Minibinder design against a Parcubacteria NifU N-terminal domain

The target was a NifU N-terminal domain-containing protein from the Parcubacteria group, annotated to the NIF system of iron-sulfur cluster assembly.

Target sequence: MSNSSLYRQEILDHARNPRNFGKLQKADASIHEANLSCGDEVTLYLKYKKDTVSEAAFEGRGCILCLAGASMLTEKITGKKINDMKKLKVENILKLFGSQITPSRQKCALLSFEALTKVANKL

The 65-residue starting binder: PVEFRSREHALRQFRRAFEDILYMYEEQGVSEEELEEQLDALEEFYPWIDHGEYRRRYRRLVRRR

Predicted starting complex, target first:
């Protein structure tokens, strides 16, 4: 397989033009996460319809990895069954980046997933 | 619509991204061409930061390999 560069144009596009960016009106769930060491922050918004995530959105400020991660996560979970969303693991999210991320940078990349995990734990 | 808390926050995040790119070159076998493409992309993302010092540091590292 080709080695994918972490800061390739696809990743930068997600950070620069994040999908699903913005507050959801009347979201069914909303969770804020912050990385205290670097100041990145994300708020994840979800709406459900039946057993499905009907809408996913986020707001935030942060590094390329934080914003791209949230952009790709919201794309991945929109339309997904809630039970399938709850089965997502760190490795599923890290695969979206297409290259290895050191443990110290994984916290940035996974900030939105931490928010998702907290939402999932309340369901 | 990339937003940062401050110029300091943005500079910190740029430095971390720069260190990631160096790590990929040193440890993951990313080619010099790919490394340069990523550095160019960072300059587009953070155009207000002076990249000269970071480019000089990168070039010293690559020349010693």
């Amino acid at each position: 397989m080709s080695n994918s560069s972490l800061y390739r144009q696809e990743i930068l596009d997600h950070a620069r033009n994040p999908r699903n960016f913005g507050k959801l009106q009347k979201a069914d769930a909303s969770i804020h996460e912050a990385n205290l060491s670097c100041g990145d922050e994300v708020t994840l918004y979800l709406k459900y319809k039946k057993d499905t995530v009907s809408e996913a959105a986020f707001e935030g400020r942060g590094c390329i990895l934080c914003l791209a991660g949230a952009s790709m996560l919201t794309e991945k979970i929109t339309g997904k069954k809630i039970n399938d969303m709850k089965k997502l693991k760190v490795e599923n999210i890290l695969k979206l980046f297409g290259s290895q991320i050191t443990p110290s940078r994984q916290k940035c990349a996974l900030l939105s997933f931490e928010a998702l995990t907290k939402v999932a734990n309340k369901l | 619509p990339v937003e940062f808390r401050s110029r300091e926050h943005a500079l910190r995040q740029f430095r971390r991204a720069f260190e990631d790119i160096l790590y990929m070159y040193e440890e993951q076998g990313v080619s010099e061409e790919e490394l340069e493409e990523q550095l160019d992309a960072l300059e587009e993302f953070y155009p207000w930061i002076d990249h000269g010092e970071y480019r000089r540091r990168y070039r010293r590292l690559v020349r010693r390999r």

The site took in the target's N-terminal stretch from S5 to F21, the segments C38 to E41 and G60 to L67, and the region around R105. The binder faced it with an N-terminal loop and two helices. The structures and binding effects described here all came from prediction, and none was measured.

The first step changed Q to L at both positions 28 and 38, and was predicted to bind worse. Binder Q28, in helix 1, had only grazed target Q100, whereas Q38, in helix 2, had hydrogen-bonded to the backbone of target L6 and Y7. Leucine side chains cannot form such bonds, but no reliable pose emerged, and the two changes could not be separated.

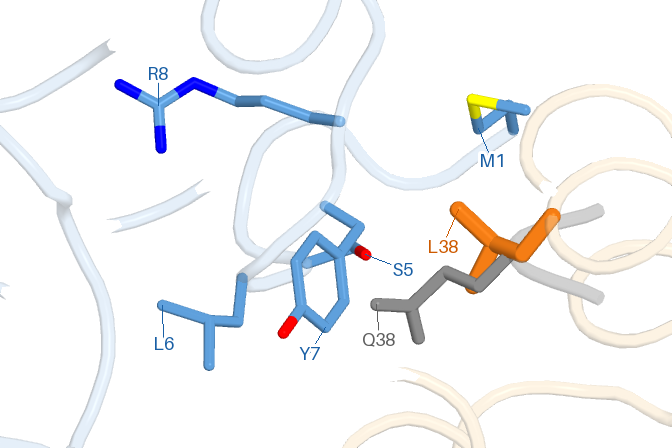
Q to L at position 38 near target S5, L6 and Y7, with the old side chain gray, the new one orange and target residues blue. The close-ups each come from a single predicted structure, whose polar contacts are dashed; a bond that most other predictions lack is treated as absent in the text.

Changing F to L at position 4 and L to S at position 42 was expected to reduce affinity. The binder's loop residue F4 had rested on target G62, while L42 in helix 2 lay at the fringe of target Y7 and I64. Both replacements removed nonpolar bulk, a possible cost, though the variant's placement was uncertain.

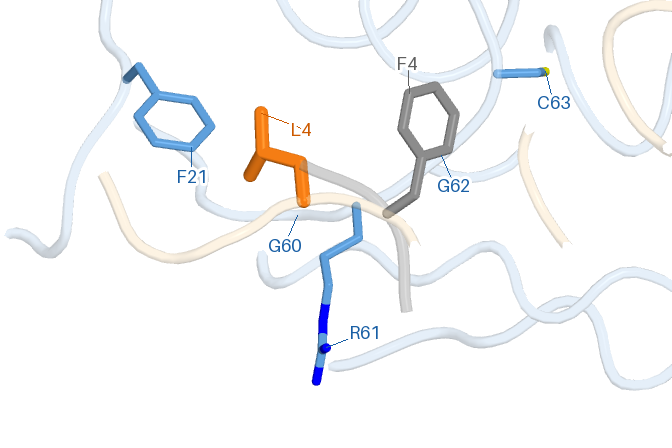
F to L at position 4, overlaid on the earlier pose, near target R61 and G62.

R to E at position 5 was predicted to be tolerated. The loop arginine had lain against target G39 and R61 and formed a salt bridge with target E41, while glutamate found no lasting partner. That salt bridge therefore seemed dispensable. With no gain, the change was not kept.

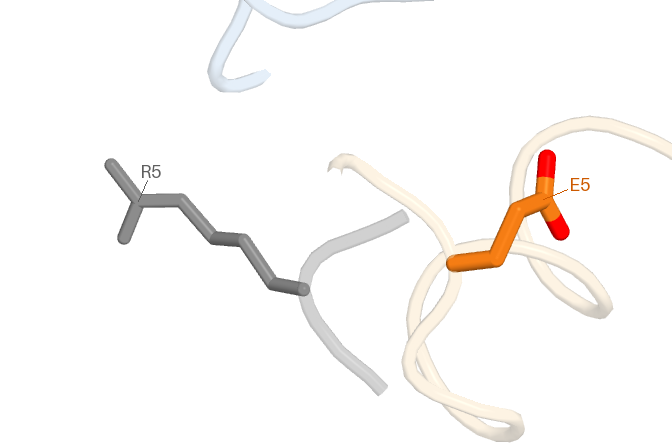
R to E at position 5, with the old binder overlaid on the new pose and no target residue near enough to draw.

A step combining F to L at position 4 with Q to E at position 38 was predicted to be damaging. Glutamate lacks glutamine's hydrogen-bond donor and would bring a charge beside the backbone of target L6 and Y7. Without a dependable pose, this could not be weighed against losing the phenylalanine ring at target G62.

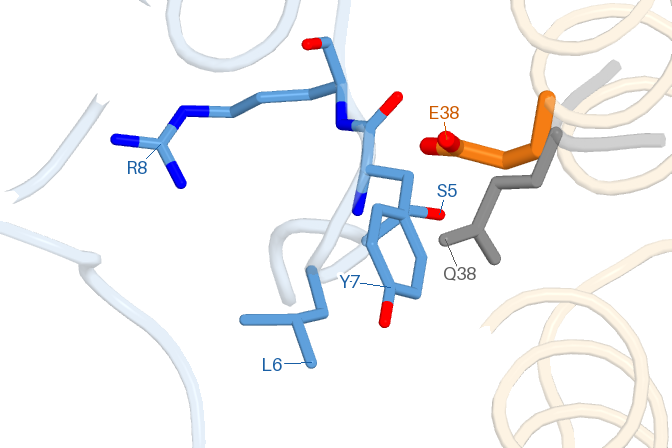
Q to E at position 38 near target S5, L6, Y7 and R8.

With D to Y at position 20 and A to Q at position 41, the binder was predicted to bind worse. Its D20, in helix 1, had hydrogen-bonded to target Y7 and formed a salt bridge with target R105, which neutral tyrosine could not replace. Binder A41 had touched target L12. The resulting pose was too uncertain to apportion the loss.

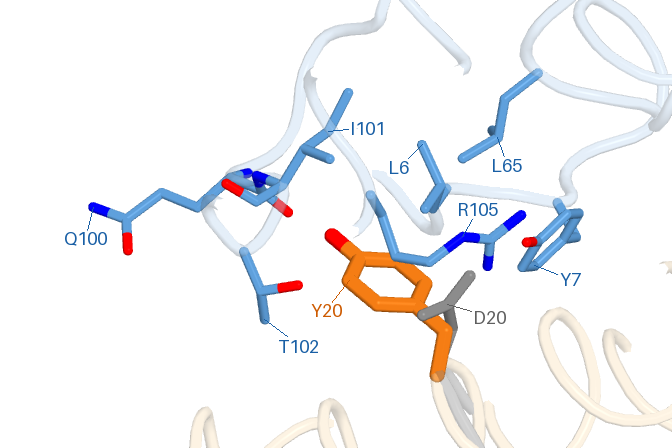
D to Y at position 20, overlaid on the earlier pose, near target Y7 and R105.

E to K at position 34 left predicted affinity about level. The helix 2 glutamate had hydrogen-bonded to target S5, which lysine only brushed. Tolerance of a charge reversal suggested that this bond contributed little.

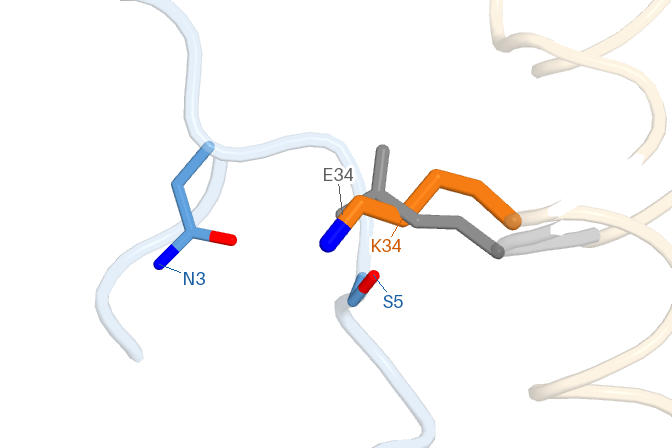
E to K at position 34 near target N3 and S5.

H to N at position 9 was also predicted to be tolerated. In helix 1, asparagine preserved histidine's hydrogen bond to the backbone of target C38 but gave up the contacts with target G39 and D40. A smaller polar group apparently sufficed, but offered no advantage, and the starting design remained the best design so far.

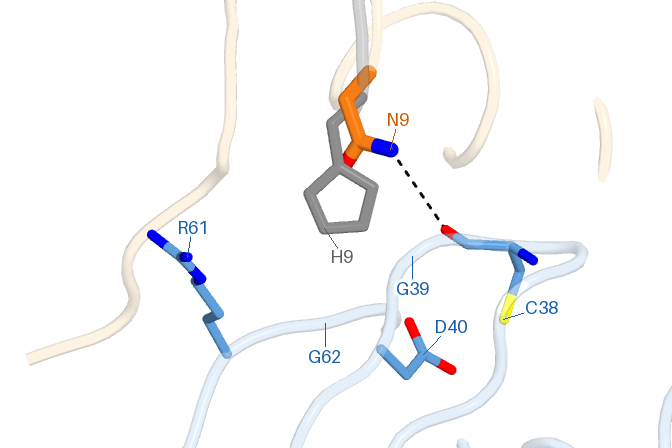
H to N at position 9 near target C38, G39 and D40.

A to L at position 17 was expected to reduce affinity. The alanine, in helix 1, had sat against target Y7. No trustworthy pose was obtained, but a bulky, wholly nonpolar side chain may have fitted poorly so near target Y7 and the charged R105.

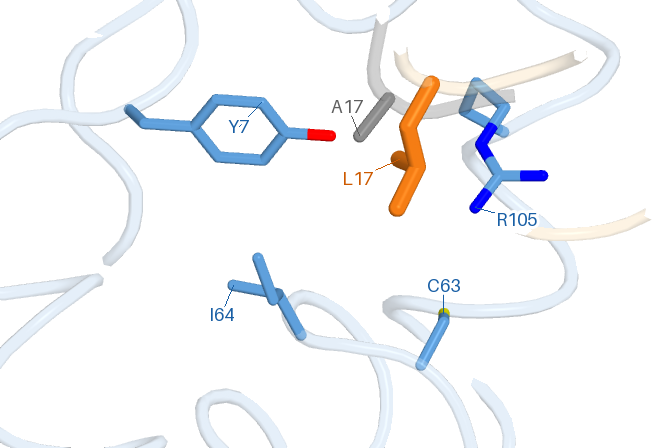
A to L at position 17 near target Y7, I64 and R105.

Next came M to E at position 24 with A to G at position 41, a pair expected to enhance affinity greatly. At the far end of helix 1, methionine had simply leaned on target L6. Glutamate kept that contact, reached target S5 and hydrogen-bonded to the L6 backbone, as suits a good acceptor facing an exposed amide. Glycine loosened the contact with target L12. The new bond was a plausible source of the gain, although neither change was tested alone. Both were carried forward.

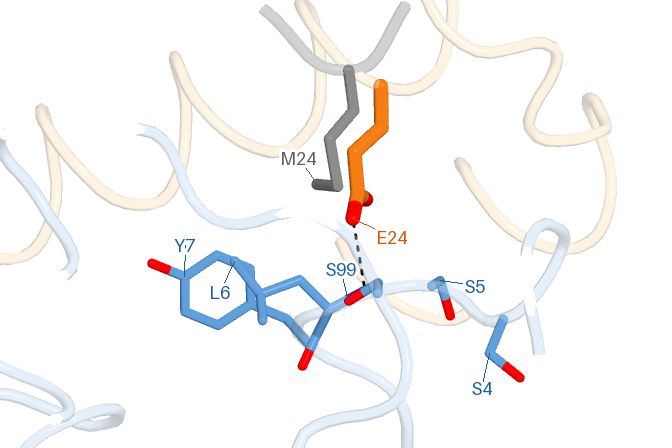
M to E at position 24 near target S5, L6 and Y7.

Q to I at position 38 was predicted to bind about as well as this new best design so far. Isoleucine stayed against target Y7 but lost the backbone hydrogen bonds, while binder E24 gained a bond to target S5. The glutamine's bonds thus appeared nonessential, at least with E24 present. Glutamine was retained.

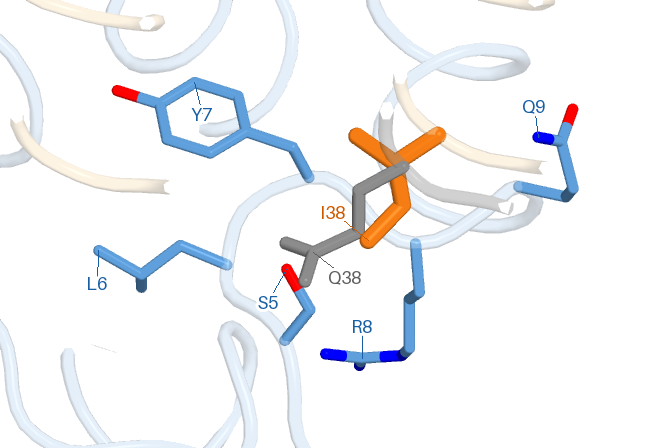
Q to I at position 38 near target S5 to Q9.

A to D at position 17 together with G to Q at position 41 was predicted to be advantageous, and both were kept. Aspartate added hydrogen bonds to target Y7 and the I64 backbone, plus a salt bridge with target R105. Unlike leucine, it could answer the polar groups around it. Glutamine reached across from helix 2 to lie on target L12 and hydrogen-bond to target Q9 and R16. Either change, or both, could have supplied the gain.

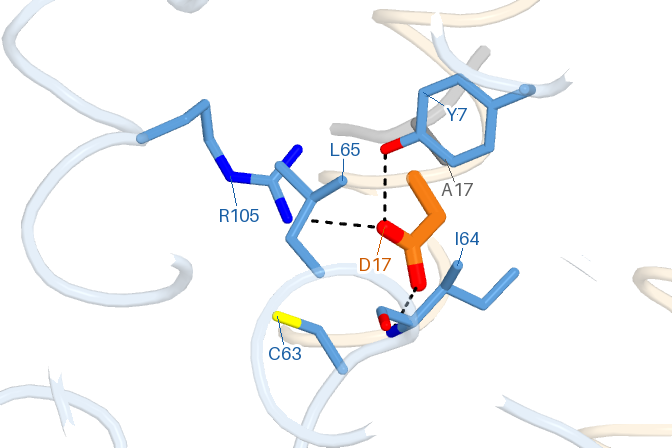
A to D at position 17 near target Y7, I64 and R105.

D to Y at position 20, now made alone, was predicted to be severely damaging. It removed the carboxylate linking target Y7 and R105, and no credible pose remained. This suggested that the tyrosine could also account for the earlier loss when it was paired with glutamine at position 41.

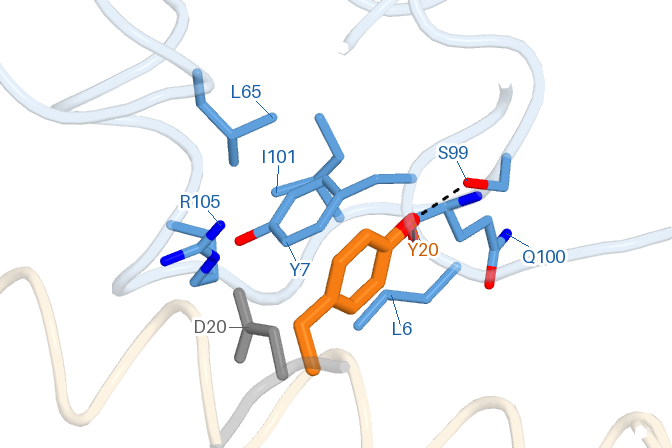
D to Y at position 20 near target L6, Y7, L65 and R105.

D to I at position 20 with E to D at position 44 was expected to reduce affinity sharply. Isoleucine could not pair with target R105, and the shorter acid in helix 2 may have struggled to maintain binder E44's salt bridge with target R16. An unresolved pose left both explanations open.

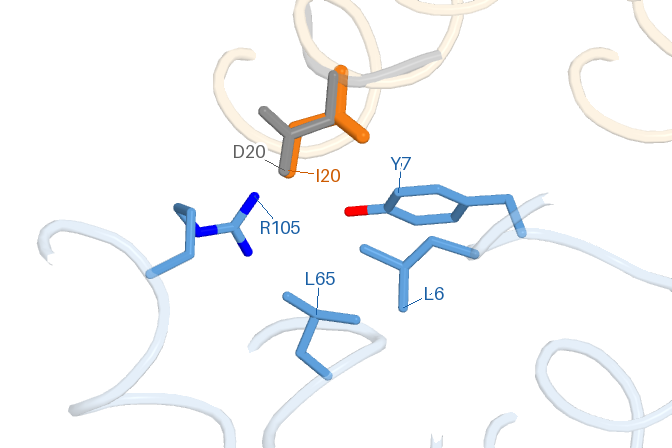
D to I at position 20, overlaid on the earlier pose, near target Y7 and R105.

The variant with D to E at position 17 and I to P at position 21 was predicted to bind far worse, and could not be placed reliably. Glutamate's extra length may have upset the bonds to target Y7, I64 and R105. Proline replaced a side chain resting on target Y7 and may also have distorted helix 1.

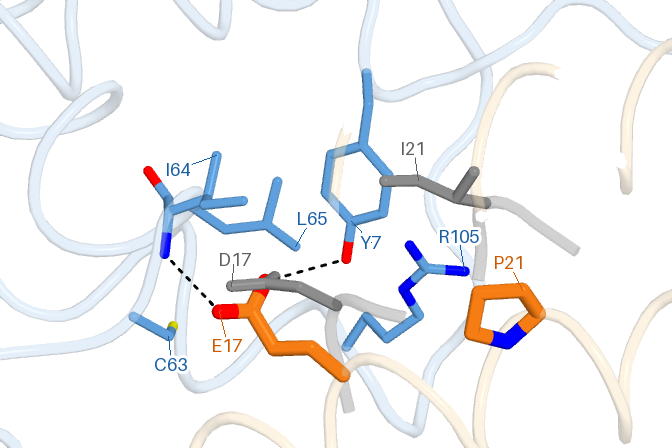
D to E at position 17 and I to P at position 21 near target Y7, I64 and R105.

For D to P at position 20, a large loss of affinity was expected. Proline still touched target R105 but made neither the salt bridge nor the hydrogen bond to target Y7. The binder shifted, and its E24 paired with R105 instead, apparently without compensating. Helix strain may have added to the loss of the carboxylate.

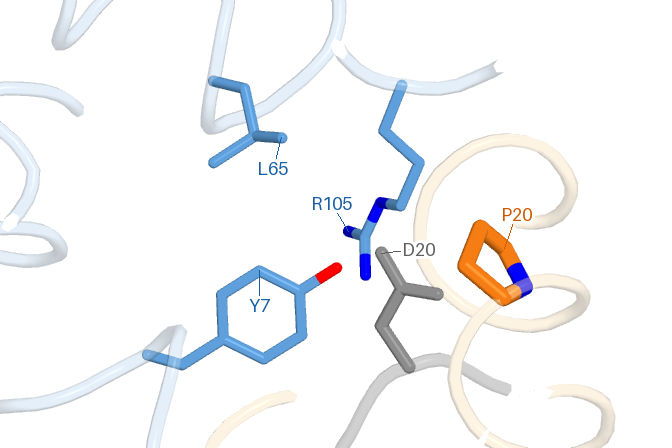
D to P at position 20 near target Y7, L65 and R105.

E to F at position 3 was expected to enhance affinity. The loop glutamate had scarcely reached target R61. Phenylalanine settled against target P18, F21 and L67, a nonpolar patch suited to an aromatic ring, and its backbone hydrogen-bonded to that of target G62. The change was kept, although binder F4 lost its contact with G62.

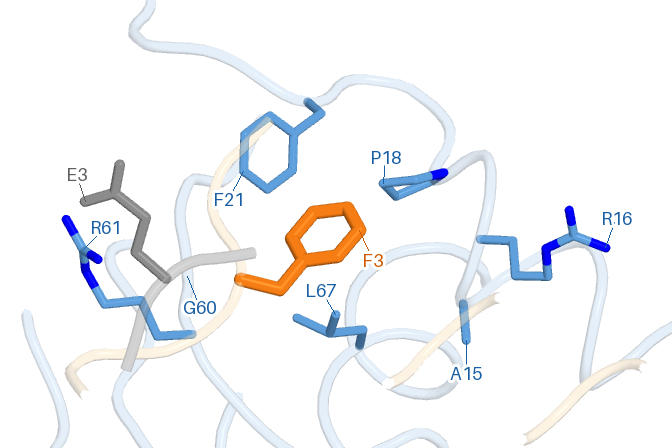
E to F at position 3 near target P18, F21 and L67.

F to M at position 14 was predicted to bind worse. Neither side chain in this helix 1 position held a contact with the target, so direct contacts did not explain the result. Binder L42 lost touch with target I64, hinting that F14 supported the arrangement of the helices.

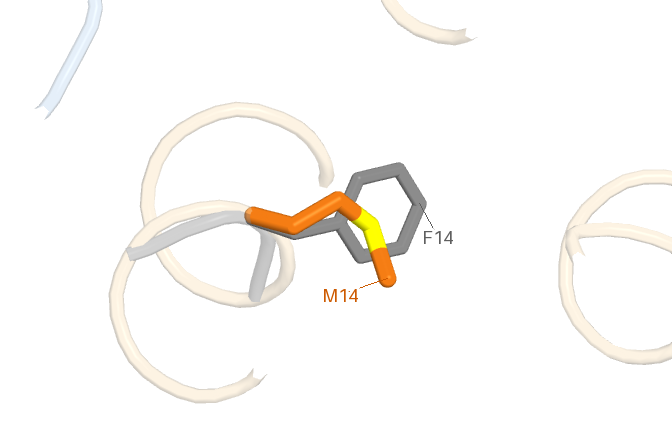
F to M at position 14, with no target residue near enough to draw.

The best design overall carried F3, D17, E24 and Q41. It was predicted to bind far better than the start, with a confidently modelled interface.

Final sequence: PVFFRSREHALRQFRRDFEDILYEYEEQGVSEEELEEQLDQLEEFYPWIDHGEYRRRYRRLVRRR

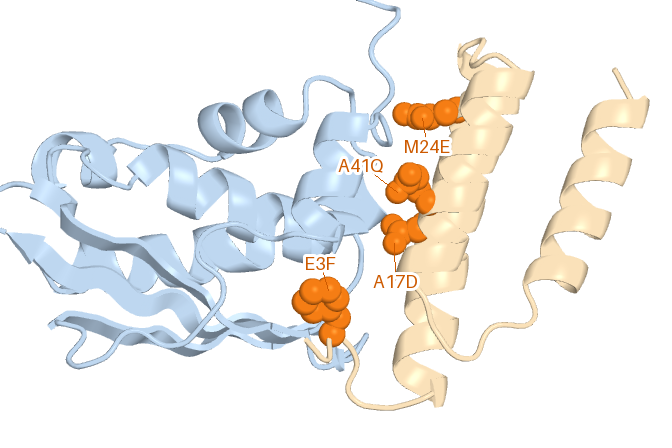
The final complex, with the target pale blue, the binder pale orange and side chains differing from the start as orange spheres.

The predictions favored short acidic side chains at binder positions 17 and 20, facing target Y7 and R105, with the firmest evidence for D20. They also favored an aromatic ring at position 3, against target P18, F21 and L67. A glutamate at position 24 for the target L6 backbone and a glutamine at position 41 for target R16 belonged to improved designs, though each arrived with another change. Binder Q13 at target C38 and D40, and F45 at target I64 and L67, also carried the modelled interface but were never varied.

Positions 5, 9, 34 and 38 each tolerated a single substitution. The predictions argued against replacing D20, putting leucine at position 17 or exchanging F14 for methionine, and both variants with proline in helix 1 fared badly.